Edits to a minibinder against a TfoX/Sxy family protein

The starting design was a helical minibinder of 70 residues that laid its second helix across a TfoX/Sxy family protein from a Chloroflexota bacterium. All structures and binding effects described here were predicted by computation, and none was measured at the bench.

Target sequence: MAKSAGAPRGGSGWEKSPPELVRWFEAITSGIDGIERRQMFGYPAAFANGYMFTGLHQTNWVIRLPGDAFAELQSLGGRPFEPMAGRPMSGFLAFPPELVDGGAPALGPWLERALDYVRSLPPKESGRKSR

Starting binder sequence: QEEEEEDEDLSNLDDYARVMYKFYGAMALKRVKAMEAAGDTDSEEYRRYKRFADIYLRLLERGLIEPAEQ

Folding the sequences together gives this model.
Amino acid sequence: MAKSAGAPRGGSGWEKSPPELVRWFEAITSGIDGIERRQMFGYPAAFANGYMFTGLHQTNWVIRLPGDAFAELQSLGGRPFEPMAGRPMSGFLAFPPELVDGGAPALGPWLERALDYVRSLPPKESGRKSR
Amino acid sequence: QEEEEEDEDLSNLDDYARVMYKFYGAMALKRVKAMEAAGDTDSEEYRRYKRFADIYLRLLERGLIEPAEQ
């Protein structure tokens, strides 16, 4: 941790993702067609059909899943995603670390399920401007 | 560089983005205020936090998010 003169120390909640995790996220998601990658408050995230379906938050790889897949990943050790402690975000889980350690073969099928899910939702990209 | 319909884009934000702005926009605003009070306004970090804080305030003004806990 580096000291920063004049910057407030707001406690936890904005720690950057480890650089190696960021490289993995970017490498794995760069192989997925038809997505839009963005930075959300310094965290990489991937969108499709106007919805976020996967991204990083601190040390976590976060994924959005429909009910059956959500329950399945949760049974495998996935944890509720809490952007603020005690505030779980409905429909989002953090991958268990063991699954992340498996890389693209382990994560890919889950990413495809999340992508299929958000593509089934009513589009949110209507009227979007990219300049 | 020109934004065509900033208010329309904000009203169509994904639910993930809205939740993230609720928490991180509020944190950015606190940091901007502290940095301004300290005179620390010449950094890329300040400009980034300022952009987040400005968007957060617009979302609040539009009623598109609710304030985070102070």
């Amino acid at each position: 941790m580096a000291k920063s003169a004049g910057a407030p120390r707001g406690g936890s909640g904005w720690e950057k993702s480890p650089p190696e995790l960021v490289r993995w996220f970017e490498a794995i998601t760069s192989g997925i067609d038809g997505i839009e990658r963005r930075q959300m408050f310094g965290y990489p995230a991937a969108f499709a059909n106007g919805y976020m379906f996967t991204g990083l938050h601190q040390t976590n790889w976060v994924i959005r899943l429909p009910g059956d897949a959500f329950a399945e990943l949760q049974s495998l050790g996935g944890r509720p995603f809490e952007p603020m402690a005690g505030r779980p975000m409905s429909g989002f889980l953090a991958f268990p670390p063991e699954l992340v350690d498996g890389g693209a073969p382990a994560l890919g099928p889950w990413l495809e399920r999340a992508l299929d899910y958000v593509r089934s939702l009513p589009p949110k990209e209507s009227g979007r401007k990219s300049r | 560089q020109e934004e065509e319909e900033e208010d329309e884009d904000l009203s169509n934000l994904d639910d993930y983005a809205r939740v993230m702005y609720k928490f991180y926009g509020a944190m950015a605003l606190k940091r901007v205020k502290a940095m301004e009070a300290a005179g620390d306004t010449d950094s890329e970090e300040y400009r980034r936090y300022k952009r987040f804080a400005d968007i957060y305030l617009r979302l609040l003004e539009r009623g598109l998010i609710e304030p985070a806990e102070q």

Near the start of that helix, binder Asp14 and Asp15 formed salt bridges with target Arg64, and binder Tyr16 sat among methionines and phenylalanines. Further along, the binder's Met20, Tyr21 and Tyr24 gathered around target Phe41, while its second and third helices together covered target Trp14. Each variant was made from the best design so far, called the template, and compared with it.

1. E8L+D9I+F23D replaced two binder acids that had no stable partner, along with Phe23, which lay against target Pro83, Met84 and Arg87. The variant ranked lower. The binder took a different pose, with Asp23 making only a backbone hydrogen bond to target Arg87. A short acid probably could not cover the surface that the ring had.

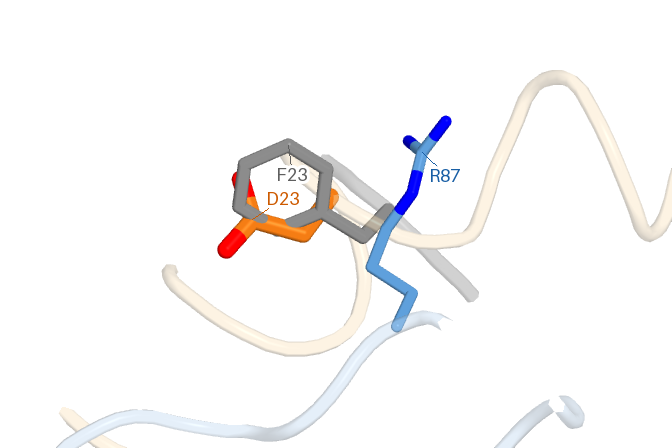
F23D beside target Arg87, with the old binder laid onto the new pose; the old side chain is gray, the new one orange and the target's residues blue. Here and below, any dashes link polar atoms that lie close in one sampled model; a bond that most other predictions lack is treated as absent in the text.

2. Y16F+Y49L+F52V trimmed three aromatics. Binder Tyr16 had touched target Met52, Phe81, Met89 and Phe92, while the other two leaned on target Trp14, with Phe52 also reaching target Phe41. The predicted loss was large. No reliable pose emerged, so the cost of the missing hydroxyl could not be separated from that of the two missing rings.

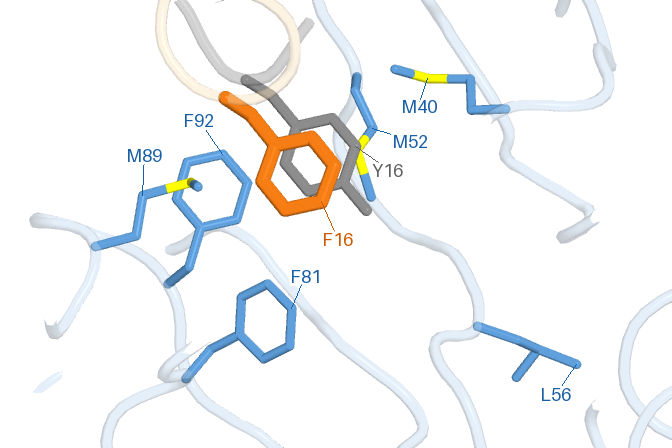
Y16F among target Met40, Met52, Phe81, Met89 and Phe92.

3. F23E+A34G+E69L changed the ring on the target's Pro83 loop, a noncontacting alanine and a tail glutamate that grazed target Arg87. It ranked below the template. Glu23 made just a backbone hydrogen bond to that arginine, the pose shifted, and binder Tyr24 lost target Phe41 and Tyr43. This loop seemed to prefer a ring to an acid at position 23, despite its positive charge.

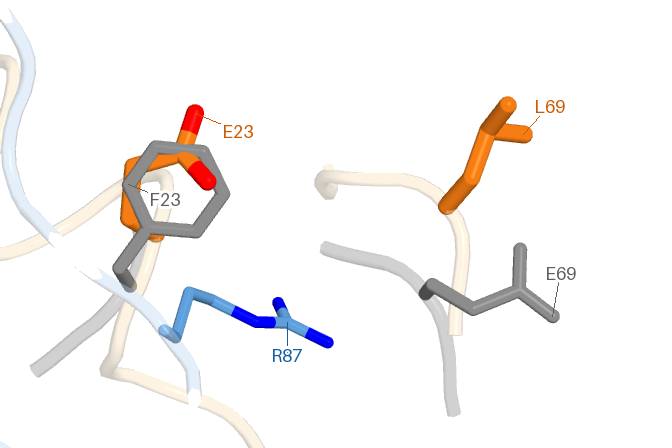
F23E and E69L near target Arg87, with the old binder laid onto the new pose.

4. Y16W+M20Y+R31V enlarged binder Tyr16, in the pocket around target Met52, and Met20, on target Phe41, while shortening an arginine that rested on target Pro8 and Trp14. The result ranked far lower and could not be placed with confidence. Crowding was plausible, though no single edit could be blamed.

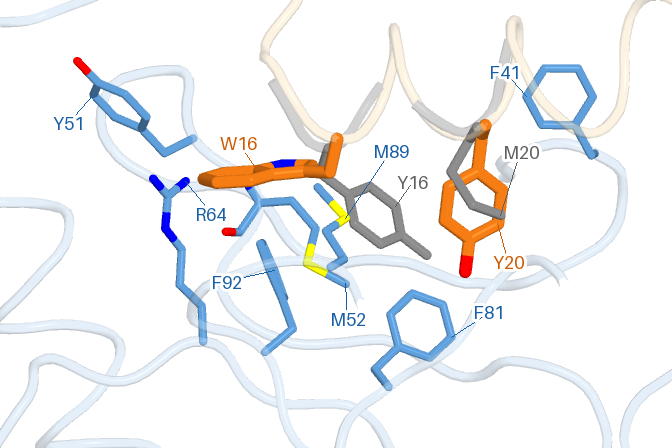
Y16W and M20Y laid onto the earlier pose, near target Phe41, Met52, Phe81 and Phe92.

5. D9N+V19A+F23Y altered a free aspartate, the valine on target Met89, and the ring on target Pro83, Met84 and Arg87. This was a predicted gain and became the template. Ala19 still met target Met89, Tyr23 covered target Pro83 and Met84, and Asn9 brushed target Ser126 and Gly127. Keeping a ring at 23 probably preserved the fit, but the contacts did not explain the improvement.

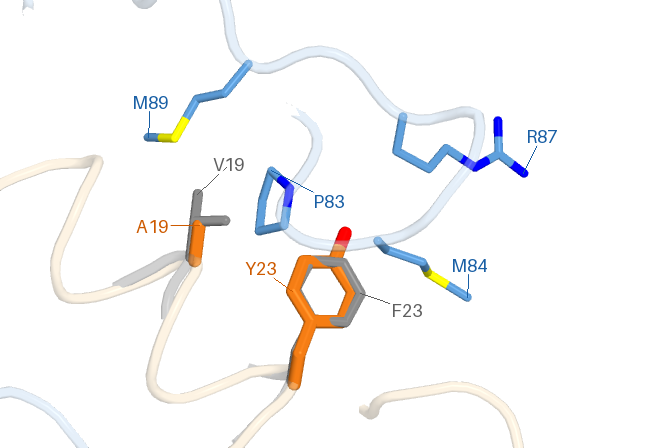
F23Y and V19A with target Pro83, Met84, Arg87 and Met89.

6. In A17W+A28F+R31I, the two alanines had only skimmed target Met40 and Trp14, respectively, and the arginine by now had no lasting contact. A large predicted loss followed. Trp17 reached target Trp14, Met40, Phe41 and Met52, and Phe28 met target Trp14, but the binder moved and its Asp14 lost both hydrogen bond and salt bridge. The added bulk apparently made contacts by displacing existing ones.

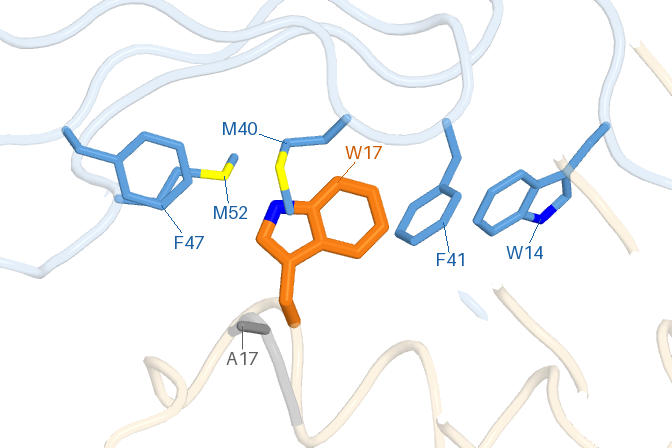
A17W among target Trp14, Met40, Phe41, Phe47 and Met52.

7. N12Q+D14S+G25I came next. Binder Asn12 had hydrogen-bonded to the backbone of target Glu125, and Gly25 lay just within reach of target Phe41. Binder Asp14 had engaged the target's Tyr51, Arg64 and Met52 backbone. The variant ranked far lower, with no dependable pose. Serine could not supply the aspartate's charge, and isoleucine may have crowded target Phe41.

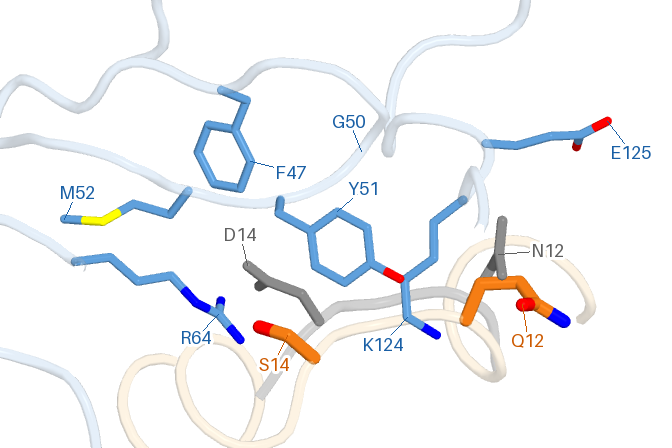
D14S and N12Q laid onto the earlier pose, with target Tyr51, Met52, Arg64 and Glu125.

8. A17L+E45D enlarged the alanine beside target Met40 and shortened an acid outside the interface. It ranked far below the template. Leu17 pressed against target Met40 and Phe47, the pose shifted, and binder Met20 and Tyr21 both came off target Phe41. As with tryptophan, a bulky residue at 17 probably levered the helix out of place.

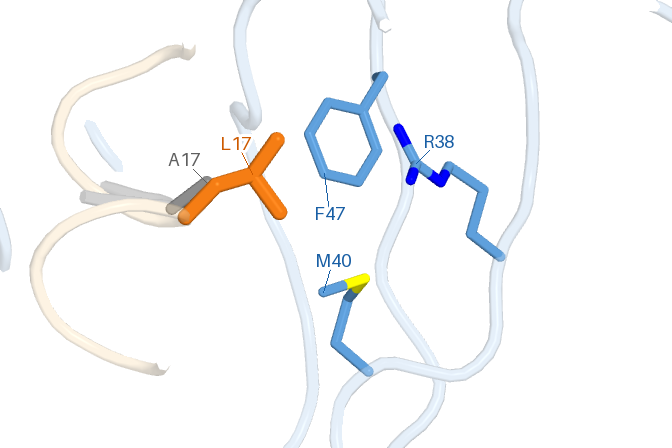
A17L beside target Arg38, Met40 and Phe47.

9. F52Y+L64I added a hydroxyl to a ring resting on target Phe41 and swapped a loop leucine that had no regular contact. The pair ranked higher and was carried forward. Binder Tyr52 touched both Trp14 and Phe41 of the target, and binder Tyr16 gained target Ala45. Spanning the two target aromatics was a likely benefit, although F52Y was not tested alone.

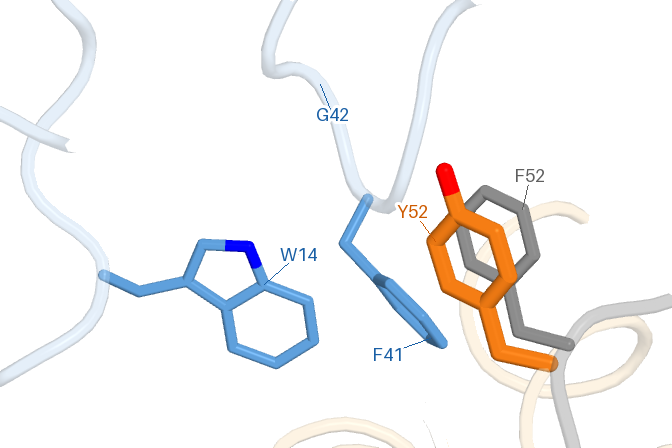
F52Y with target Trp14, Phe41 and Gly42.

10. E5H+Y16F+Y52M edited an unengaged glutamate and two tyrosines. Binder Tyr16 had nestled among target Met40, Ala45, Phe47, Met52, Phe81 and Phe92, while binder Tyr52 spanned target Trp14 and Phe41. The predicted loss was large, and the pose became uncertain. Both variants containing Y16F had behaved this way, suggesting a role for the hydroxyl, but both had also lost the ring at 52.

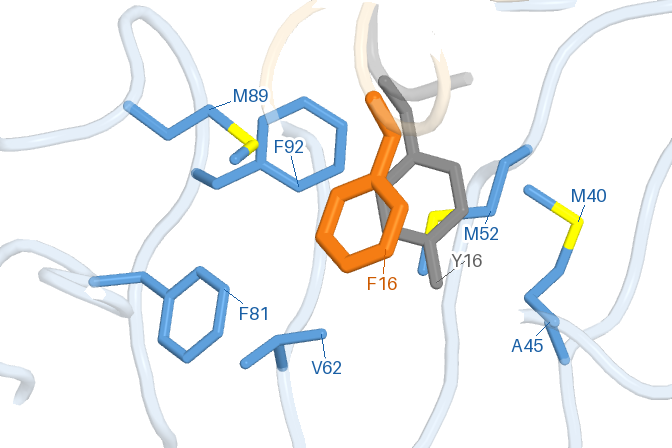
Y16F among target Met40, Ala45, Met52, Phe81 and Phe92.

11. M20Q+Y24F changed the methionine on target Phe41 and the tyrosine that hydrogen-bonded to the target's His57 and Gly13 backbone. This ranked far lower. Gln20 lay on target Met40 and Phe41, and Phe24 still met target Trp14, Phe41 and His57, but both hydrogen bonds were gone. Their loss probably mattered, as may the placement of a polar amide against a greasy surface.

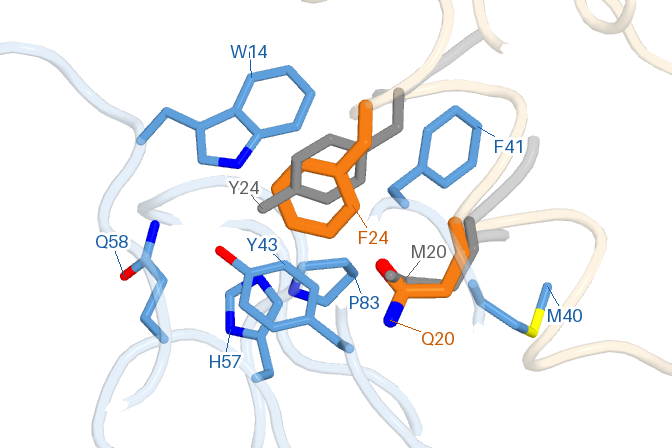
Y24F and M20Q with target Trp14, Met40, Phe41, Tyr43 and His57.

12. E5P+E69F replaced a glutamate at each end of the binder, the first unpaired and the second salt-bridged to target Arg87. The ranking was essentially unchanged, and the template stayed. Pro5 found no partner and Phe69 only grazed target Met84 and Arg87, so the tail's salt bridge appeared dispensable.

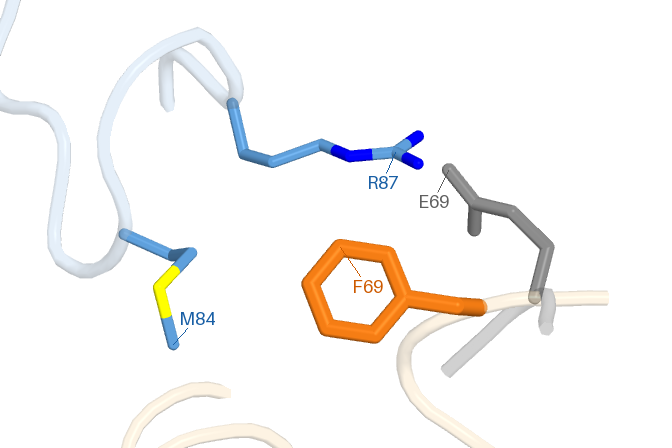
E69F near target Met84 and Arg87.

13. L13I+Y49D+Y52Q altered a leucine that brushed target Lys124 and both third-helix tyrosines on target Trp14. It was a predicted loss. Gln52 kept target Phe41 and hydrogen-bonded to its backbone, but neither it nor Asp49 held target Trp14, and binder Tyr16 lost part of its pocket. Smaller polar groups seemed poor cover for the indole.

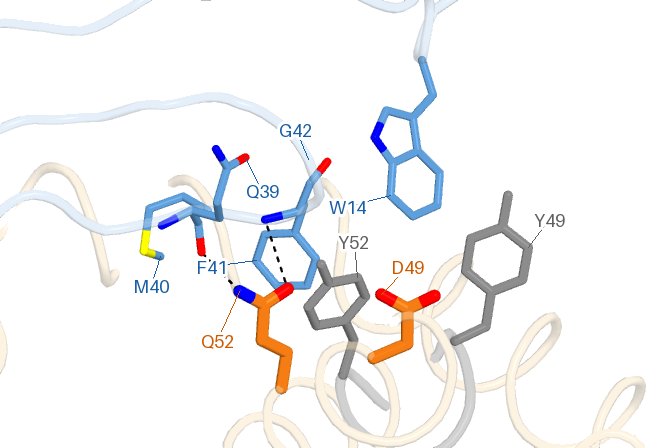
Y52Q and Y49D with target Trp14, Gln39, Met40 and Phe41.

14. N12K+Y16M+Y21V changed the asparagine on target Lys124, the pocket tyrosine and a tyrosine on target Phe41. The variant ranked far lower and gave no trustworthy pose. Losing two interface rings was a likely cause, though the new lysine may also have been repelled by target Lys124.

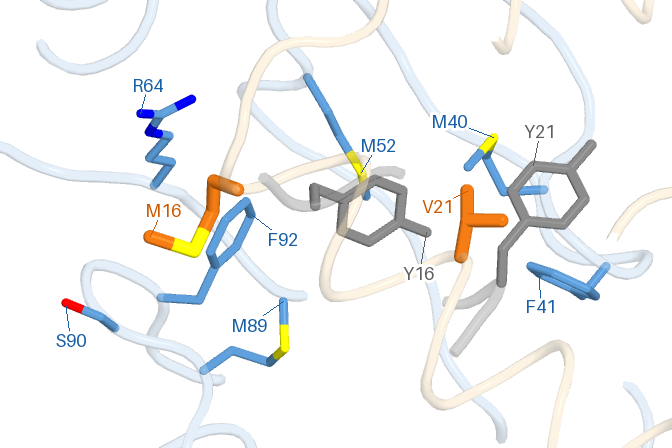
Y16M and Y21V with target Met40, Phe41, Met52 and Phe92.

15. E5H+N12S exchanged the noncontacting Glu5 and the same asparagine on target Lys124. It ranked about level with the template and was not kept. Ser12 rested on target Glu125 instead and His5 stayed free, suggesting some tolerance at this edge of the interface.

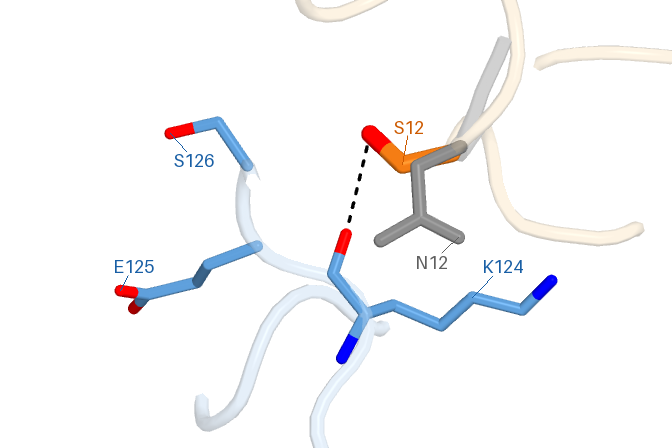
N12S beside target Lys124, Glu125 and Ser126.

16. A17S+Y49L+E69P replaced the alanine near target Met40, a tyrosine on target Trp14 and the glutamate paired with target Arg87. A predicted gain made this the new template. Ser17 lightly touched target Met40 and Phe47, while Leu49 and Pro69 packed against their predecessors' partners. Binder Met20 gained target Tyr43 and binder Tyr52 hydrogen-bonded to the backbone of target Gln39, although binder Asp14 lost its salt bridge. A small residue at 17 and a compact hydrophobe at 49 may have let the helices settle better.

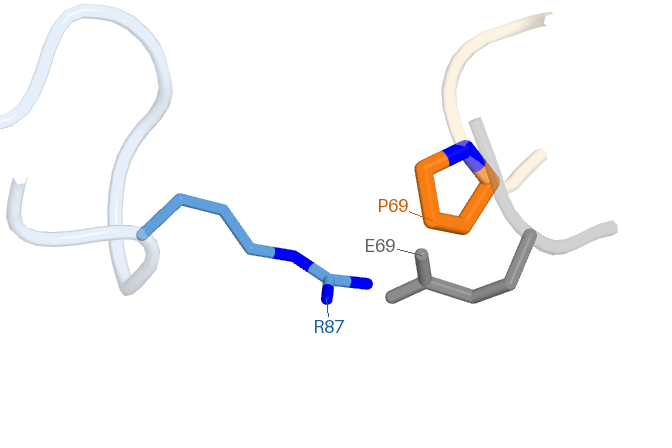
E69P beside target Arg87.

17. E8K+Y21V reversed a charge that skimmed target Lys129 and Ser130 and shrank a ring on target Phe41. It ranked lower. Val21 still touched that phenylalanine, but Lys8 had no stable contact, and binder Met20 lost target Tyr43. Thinner coverage of the phenylalanine or repulsion between the lysines could have been responsible.

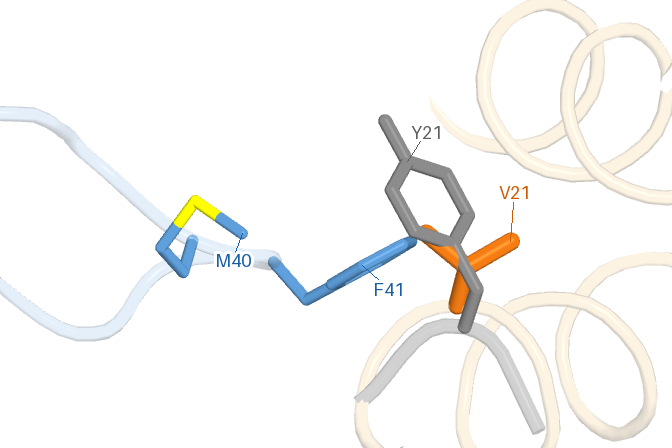
Y21V with target Met40 and Phe41.

18. E8P+A19R+P69L changed that same glutamate, the alanine on target Met89 and the proline on target Arg87. The outcome was a predicted loss. Arg19 hydrogen-bonded to the backbone of target Arg87 but brought two positive charges together, and binder Asp15 lost its salt bridge to target Arg64. Pro8 met target Gly127, while Leu69 came away. The arginine's charge and bulk probably outweighed its new bond.

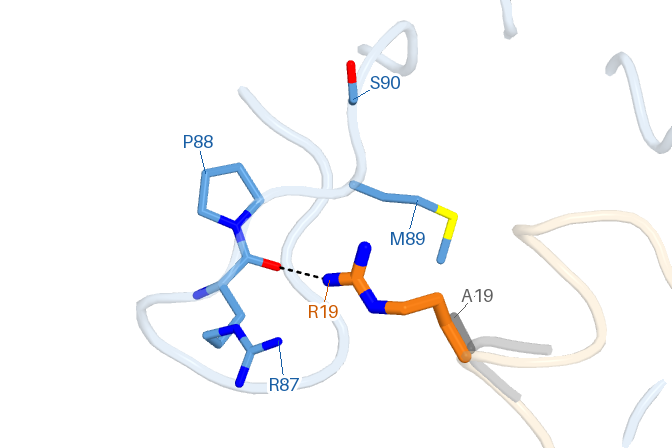
A19R near target Arg87, Pro88, Met89 and Ser90.

19. E5D+E8T+Y21W edited two glutamates near target Lys129 and enlarged the tyrosine on target Phe41. There was no clear predicted change, so the template stood. Trp21 stayed on that phenylalanine, while binder Tyr52 gained target Trp14 and lost its hydrogen bonds to the target backbone. Position 21 seemed to accept a larger ring without obvious benefit.

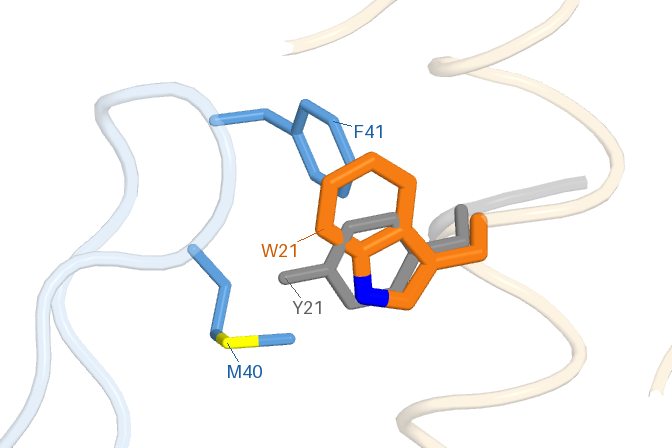
Y21W with target Met40 and Phe41.

The best design was variant 16, which carried D9N+A17S+V19A+F23Y+Y49L+F52Y+L64I+E69P. It ranked far higher than the start, and its interface was predicted with confidence.

Final binder sequence: QEEEEEDENLSNLDDYSRAMYKYYGAMALKRVKAMEAAGDTDSEEYRRLKRYADIYLRLLERGIIEPAPQ

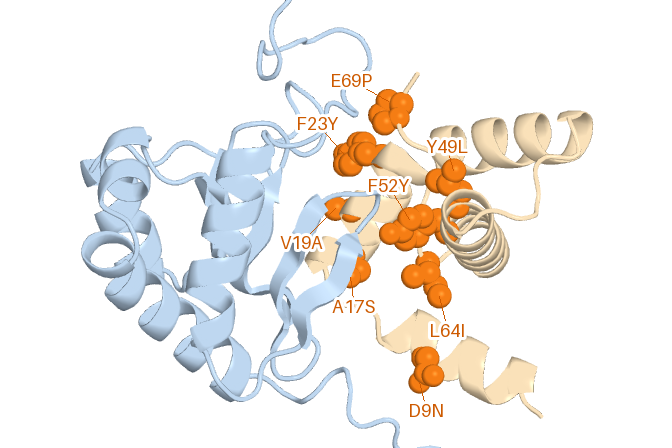
The whole final complex, with the target pale blue, the binder pale orange and the side chains that differ from the start as orange spheres.

Against this target, the predictions favored an interface carried by the aromatic rings of the binder's second helix, though edits always came in groups and each preference remained an inference. Binder Tyr16 filled the pocket around target Met52, Phe81 and Phe92, and binder Tyr24 combined packing with hydrogen bonds to target Gly13 and His57. Every variant that replaced either tyrosine ranked far lower, even with phenylalanine. Target Phe41 was best served by the binder's Met20, a ring at 21 and tyrosine at 52, the target's Pro83 loop by a ring at 23, and target Trp14 by a hydrophobic residue at 49, where leucine sufficed.

Around these contacts, the predictions favored keeping binder Asp14 and Asp15 near target Arg64, with small side chains at binder positions 17 and 19 so that the helix could lie close. Binder positions 5 and 69 were more forgiving. They argued against acids at 23 or 49, arginine at 19, and bulk at 17, where new contacts came at the expense of the established pose.